# Mutations in a minibinder against an actinomycete ferredoxin

A cysteine in a loop of the target, a ferredoxin from Actinomycetes, lies against both of the helices that an 89-residue minibinder presents to it. Nonpolar side chains, exposed backbone and acidic residues surround this cysteine. All structures and changes in binding described here are predicted by computation and have not been confirmed by measurement.

Target sequence: MTYVIAEPCIDVLDRACVEECPVDCIYEGGRALYIHPDECVDCGACEPVCPVEAIFYEDDLPERWSVFTDDNARFFAEPLPGAAAPLGSPGGAAKVGRLAVDTPLVAGHPRPTTLTGEGT

Starting binder: SHHLSYRERARILREMLRHIERVFEQNVKKAERAKSLAEVEKLLRKFEIVAAFWRGKVRGLGIDRYLRRYLRIEERHRERILRVRRRRQ

A model of the two together, with the target as the first chain:
Amino acid sequence: MTYVIAEPCIDVLDRACVEECPVDCIYEGGRALYIHPDECVDCGACEPVCPVEAIFYEDDLPERWSVFTDDNARFFAEPLPGAAAPLGSPGGAAKVGRLAVDTPLVAGHPRPTTLTGEGT
Amino acid sequence: SHHLSYRERARILREMLRHIERVFEQNVKKAERAKSLAEVEKLLRKFEIVAAFWRGKVRGLGIDRYLRRYLRIEERHRERILRVRRRRQ
């Protein structure tokens, strides 16, 4: 069991959680951040610092977002768009940097349509 | 940090200790649900990593009574995990 980043992170990517993680297991995709389920030690430091309250202990994850448990894991276990192999377990997000790609679930998530248009 | 007043550091510590206690409770419950001695031992090793992290955070805010309170919380929860391990040995 692990901490999970859910839907509110999509298109926000505040990154305060990255700075708090003692094992550097929070990775940056394109539209969201992803917690590595096997590198995570369940310290809980990332949860209270998220300004959009997107981070949950797996057992506390709201039912409407239950798919994000597997989706956070999929980021590491399945090849991402443009990659020949899964990312696996690099042992720290700093070793790989921003990956600028997402899982299919996150990539397919609707972008907001606001009166002020889209941000870049 | 040296830019925070005593009152501000005390407020942060109170919130932090409530959160830490919830996190340690999650760890104890995970150990209670474990299906093997090996799983409990892995959880205890993870607990020590987590405890070292939070101990540093609490100590860094520099109010001794909150550090002492934290250490009691840490020890009580460690003992609960150790009790689970003993029952399986």
């Amino acid at each position: 069991m692990t901490y999970v980043i859910a839907e509110p992170c999509i298109d926000v990517l505040d990154r305060a959680c990255v700075e708090e993680c003692p094992v550097d297991c929070i990775y940056e995709g394109g539209r969201a951040l992803y917690i590595h389920p096997d590198e995570c030690v369940d310290c809980g430091a990332c949860e209270p610092v998220c300004p959009v309250e997107a981070i949950f202990y797996e057992d506390d994850l709201p039912e409407r977002w239950s798919v994000f448990t597997d989706d956070n894991a999929r980021f590491f276990a399945e090849p991402l768009p443009g990659a020949a192999a899964p990312l696996g377990s690099p042992g720290g997000a700093a070793k790989v940097g921003r990956l600028a790609v997402d899982t299919p679930l996150v990539a397919g998530h609707p972008r907001p349509t606001t009166l002020t248009g889209e941000g870049t | 940090s040296h830019h925070l007043s005593y009152r501000e550091r005390a407020r942060i510590l109170r919130e932090m200790l409530r959160h830490i206690e919830r996190v340690f409770e999650q760890n104890v419950k995970k150990a209670e649900r474990a299906k093997s001695l090996a799983e409990v031992e892995k959880l205890l090793r993870k607990f020590e990593i987590v405890a070292a992290f939070w101990r540093g955070k609490v100590r860094g805010l520099g109010i001794d009574r909150y550090l002492r309170r934290y250490l009691r919380i840490e020890e009580r929860h460690r003992e609960r995990i150790l009790r689970v391990r003993r029952r399986r040995q």

The cysteine is target C43, which meets binder V23 on helix 1 and binder V50 and W54 on helix 2. Each mutant is a change to the binder and is compared with the baseline, the best design up to that point.

## K30Q

Against the baseline, K30Q is predicted to make a far better binder. On helix 1, the lysine rests against target M1 and forms a salt bridge with target D42. Glutamine keeps the M1 contact and hydrogen-bonds to target D42 and Y57. A neutral amide, able to both donate and accept hydrogen bonds, may suit this spot better than a charge that is costly to strip of water. K30Q enters the baseline.

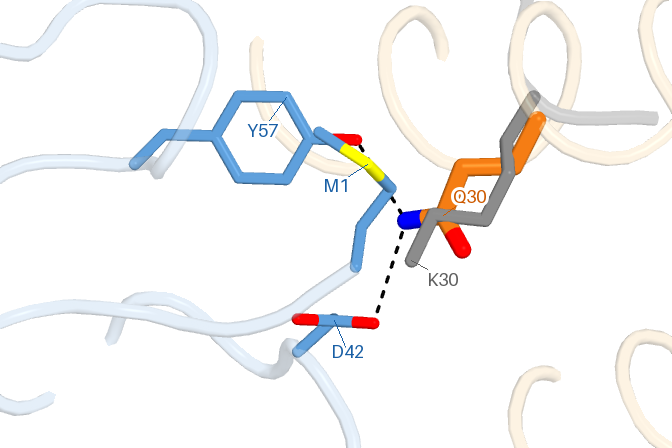
K30Q beside target M1, D42 and Y57, with the old side chain in gray, the new one in orange and target residues in blue. Each close-up shows one of several predicted models, with close polar atoms joined by dashes; the text follows the consensus of the predictions, so the two can differ.

## W54Y

For W54Y, the finding is that predicted binding deteriorates. The tryptophan on helix 2 hydrogen-bonds to the backbone of target C43 and covers target A45. Tyrosine bonds to the backbone of both residues, but its packing shifts to C43. The added hydrogen bond apparently does not make up for the broad indole ring over A45, and W54 stays.

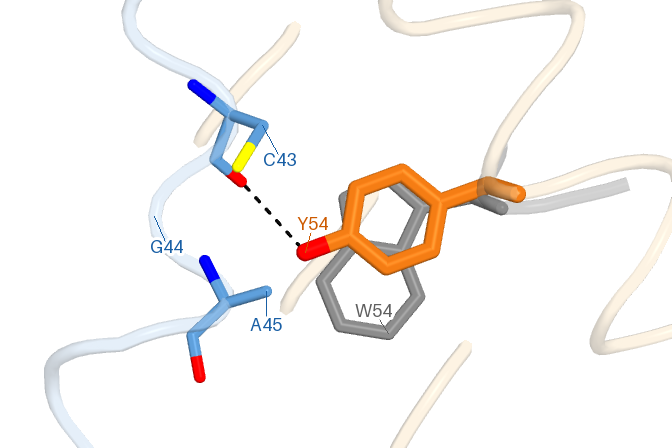
W54Y with target C43, G44 and A45.

## V50F

V50F is evaluated for its effect on binding, and the prediction is strongly unfavorable. The valine on helix 2 sits against target V41 and C43, whereas the mutant yields no reliable bound structure. A phenyl ring is probably too large for the space beside this loop. The mutation is dropped.

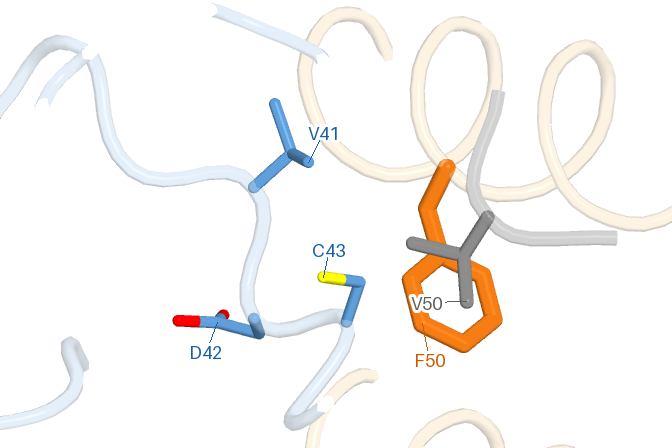
V50F with target V41, D42 and C43.

## V23M

In the V23M mutant, the modelled association with the target is far weaker than in the baseline. Valine on helix 1 nestles against target C43; with methionine, the binder cannot be placed with confidence. Both side chains are nonpolar, so the longer reach of methionine is the likely problem. V23 is retained.

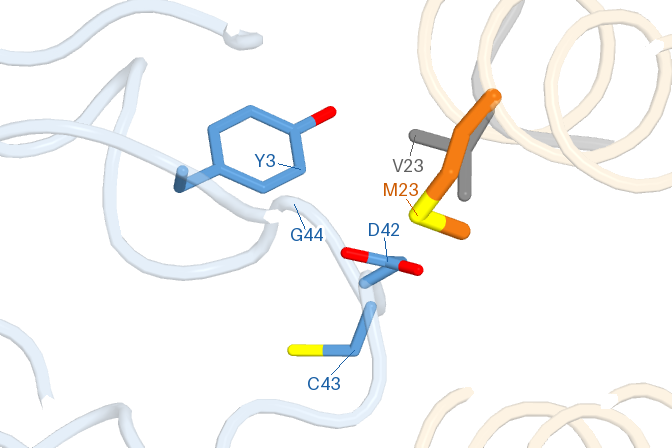
V23M with target Y3, D42, C43 and G44.

## V23T

Benchmarked against the baseline, V23T ranks lower for predicted binding. Threonine has nearly the shape of valine and still touches target C43, but it replaces a methyl with a hydroxyl that gains no hydrogen bond to the target. This suggests that nonpolar character matters here as well as size. The baseline is unchanged.

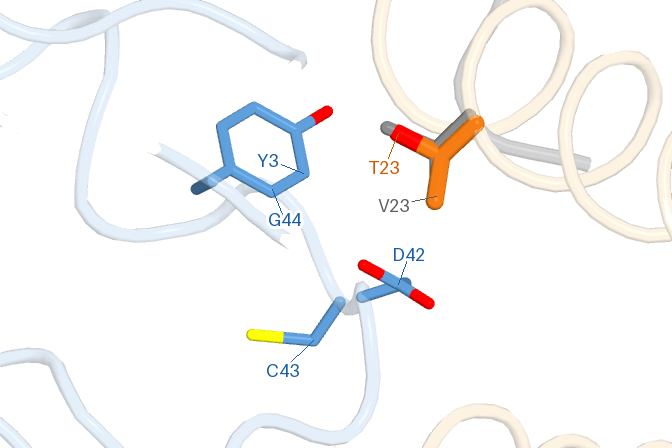
V23T with target Y3, D42, C43 and G44.

## F53L

With F53L in place, the binder is expected to bind about as before. The phenylalanine on helix 2 lies across target P22 and A45. Leucine keeps P22 and exchanges A45 for C43, so one nonpolar contact seems to stand in for another. The mutation is not carried forward.

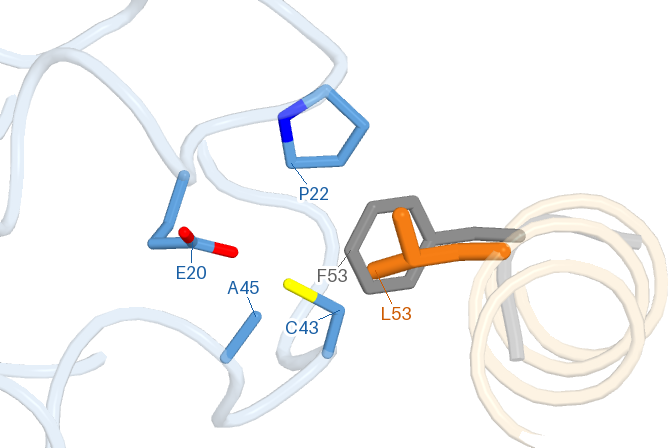
F53L with target E20, P22, C43 and A45.

## F53Q

Relative to the baseline, F53Q is predicted to make a far poorer binder. No dependable complex emerges to replace the phenylalanine's contacts with target P22 and A45. A slender, flexible glutamine may lack the ring or compact hydrocarbon surface needed to settle against the proline. It is not kept.

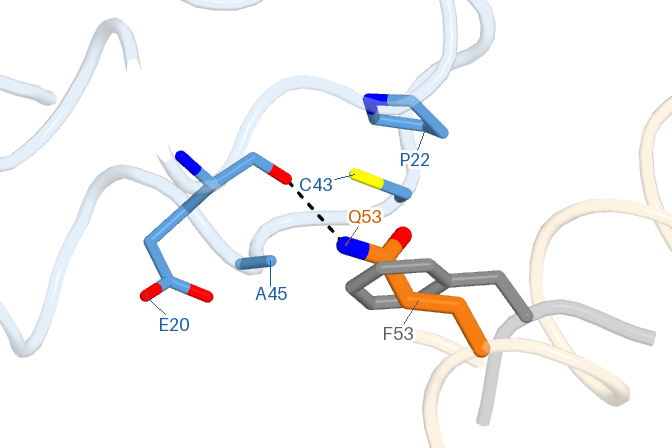
F53Q with target E20, P22, C43 and A45.

## H19Y

The result for H19Y is that computed binding holds roughly steady. The histidine on helix 1 hydrogen-bonds to the backbone of target G44 and leans on target P48. Tyrosine preserves both interactions, adding packing against G44 and a hydrogen bond to target E47. These additions bring no clear gain, perhaps because water competes for the glutamate. H19 remains.

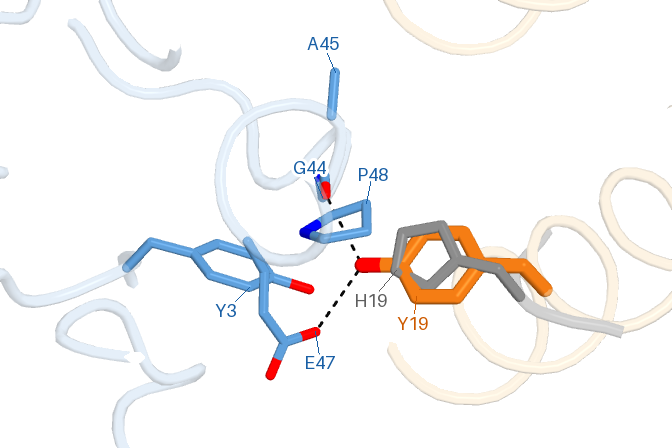
H19Y with target Y3, G44, A45, E47 and P48.

## Q26M

The predicted effect of Q26M on binding is strongly unfavorable. The glutamine on helix 1 hydrogen-bonds to target Y3 and lies against target Y57. Methionine maintains the Y57 contact but loses the bond to Y3, which points to the amide as the valuable part of this side chain. Q26 is retained.

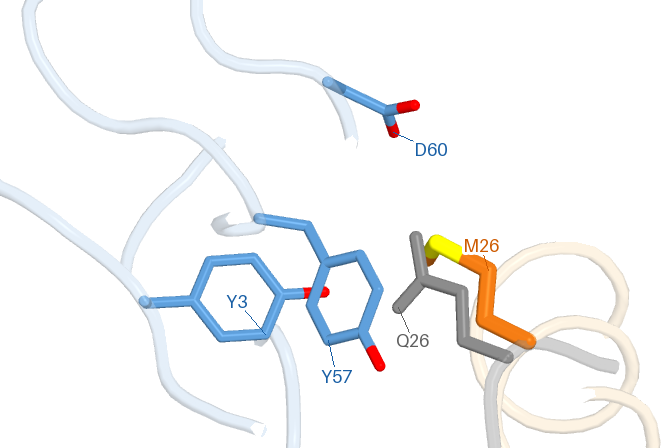
Q26M with target Y3, Y57 and D60.

## N27R

In the N27R mutant, binding is predicted to be much weaker than in the baseline. The asparagine on helix 1 only grazes target D42. Arginine could in principle pair with that acid, yet no credible binding arrangement is found. There may be too little room for so long a side chain, and N27 stays.

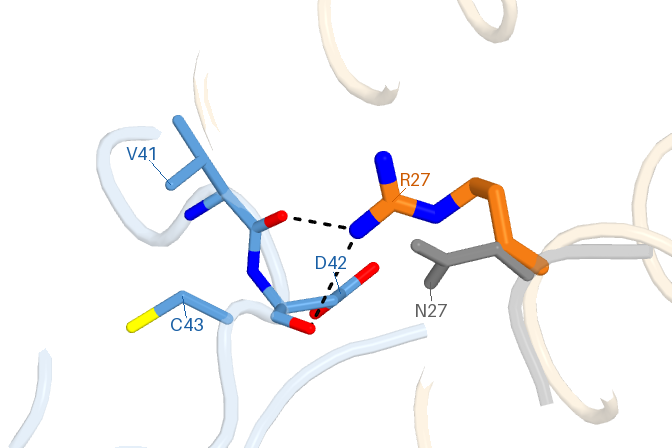
N27R with target V41, D42 and C43.

## F53H

Compared with the baseline, F53H ranks higher for predicted binding. Histidine gives up the phenylalanine's contact with target A45, stays against target P22 and gains a hydrogen bond to the backbone of target E20. Elsewhere, binder N27 now bonds to the backbone of target D42. Leucine is tolerated here and glutamine is not, so histidine plausibly works by keeping a compact surface on the proline while adding a well-placed polar group. F53H joins K30Q in the baseline.

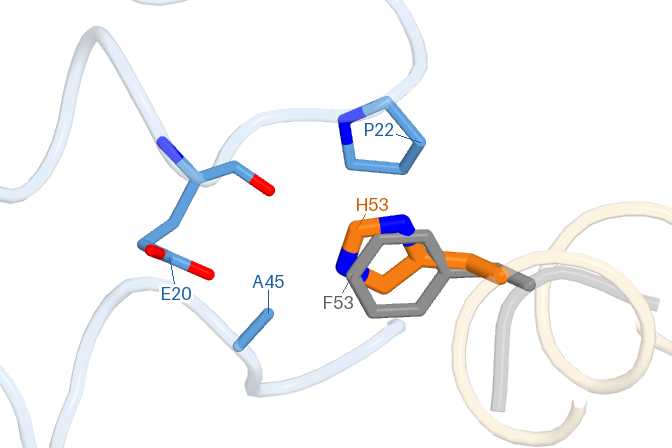
F53H with target E20, P22 and A45.

## E15A

Once E15A is introduced, the binder is expected to hold the target much as before. Neither glutamate nor alanine at this helix 1 position makes a persistent contact with the target, consistent with a site outside the interface. The baseline keeps E15.

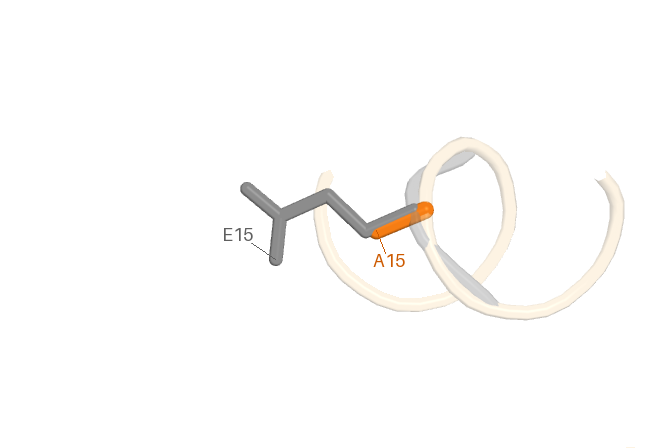
E15A, with no target residue near enough to be drawn.

## V50A

Against the baseline, V50A is predicted to make a better binder. Valine touches target V41 and C43, while alanine touches only C43. Binder Q26 gains a hydrogen bond to target D60, and binder Q30 loses its bond to target D42. Together with the V50F result, these shifts on the other helix suggest that a smaller side chain lets the whole binder seat more comfortably. V50A is added to the baseline.

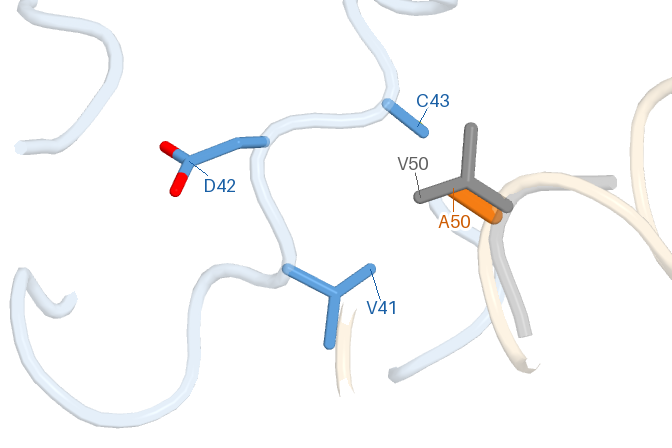
V50A with target V41, D42 and C43.

## A50L

For A50L, the finding is that predicted binding deteriorates sharply. Alanine fits against target C43, but leucine leaves the complex without a trustworthy model. Alanine outperforms valine, and both leucine and phenylalanine fare badly, so space appears to be the limit here. A50 stays.

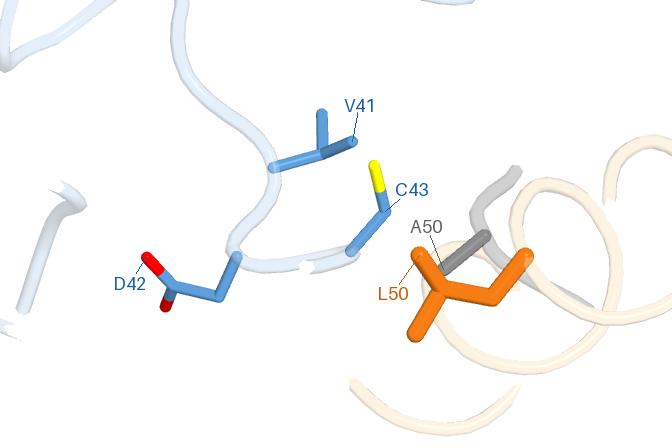
A50L with target V41, D42 and C43.

## R33E

When R33E is evaluated for binding, the prediction is about neutral. The arginine on helix 1 forms a salt bridge with target D59, and glutamate has no lasting target contact. Since even charge reversal is tolerated, this pair probably contributes little, as is common for salt bridges exposed to water. R33 is left in place.

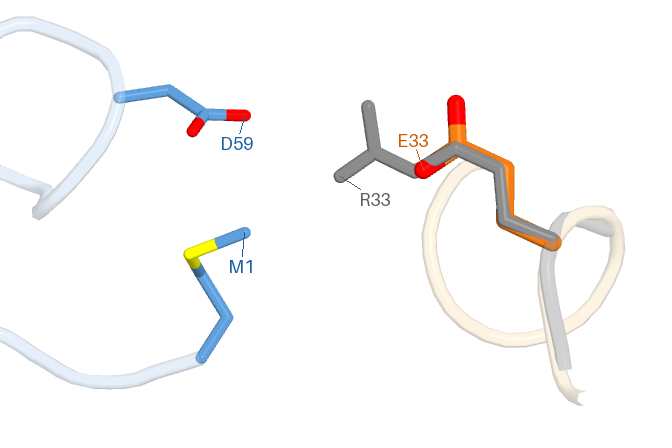
R33E with target M1 and D59.

## V23N

In the V23N mutant, the computed interaction is weaker than in the baseline. Asparagine keeps the valine's contact with target C43 and adds a hydrogen bond to target Y3. As with threonine, the cost of burying a polar group beside the cysteine seems to outweigh any return. V23 is kept.

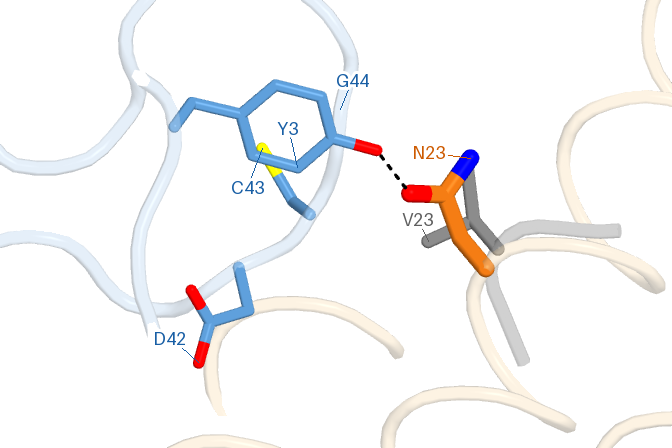
V23N with target Y3, D42, C43 and G44.

## The final design

The best design is K30Q+V50A+F53H. It is predicted to bind far better than the starting binder, and its interface is modelled with confidence.

Final binder: SHHLSYRERARILREMLRHIERVFEQNVKQAERAKSLAEVEKLLRKFEIAAAHWRGKVRGLGIDRYLRRYLRIEERHRERILRVRRRRQ

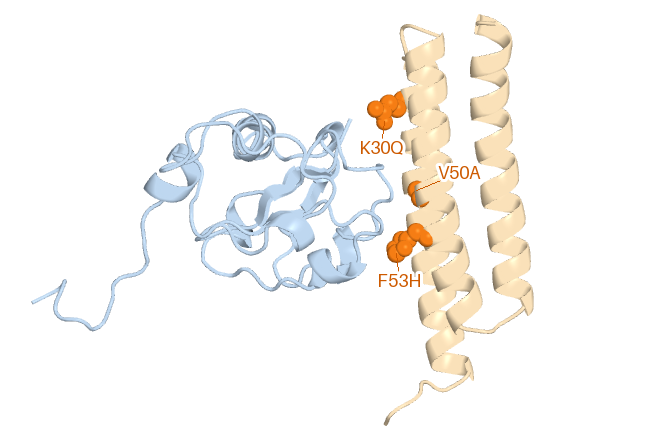
The final complex, with the target in pale blue, the binder in pale orange and the side chains that differ from the start as orange spheres.

## What this target wants from a binder

The predictions favor a close, nonpolar fit around target C43, with valine at binder position 23 and alanine at 50. Tryptophan is preferred to tyrosine at 54, where it covers target A45 and bonds to the C43 backbone. At 53, histidine does best, lying against target P22 and reaching the E20 backbone.

Along helix 1, the predictions favor neutral amides. Binder Q26 bonds to target Y3 and D60, and N27 to the D42 backbone. Glutamine is preferred to lysine at 30, although it retains only its contact with target M1 in the final model. Position 19 accepts histidine or tyrosine against target G44 and P48, while 15 and 33 tolerate the changes tried. Binder K46 and I49 against target V41, and binder K57 paired with target E20, complete the interface but remain untested.

The changes to avoid, by these predictions, are added bulk at 23, 27 or 50, polar side chains at 23, loss of the amide at 26 and glutamine at 53. Although the site is acidic, neither positive charge nor an extra hydrogen bond is enough by itself to improve predicted binding.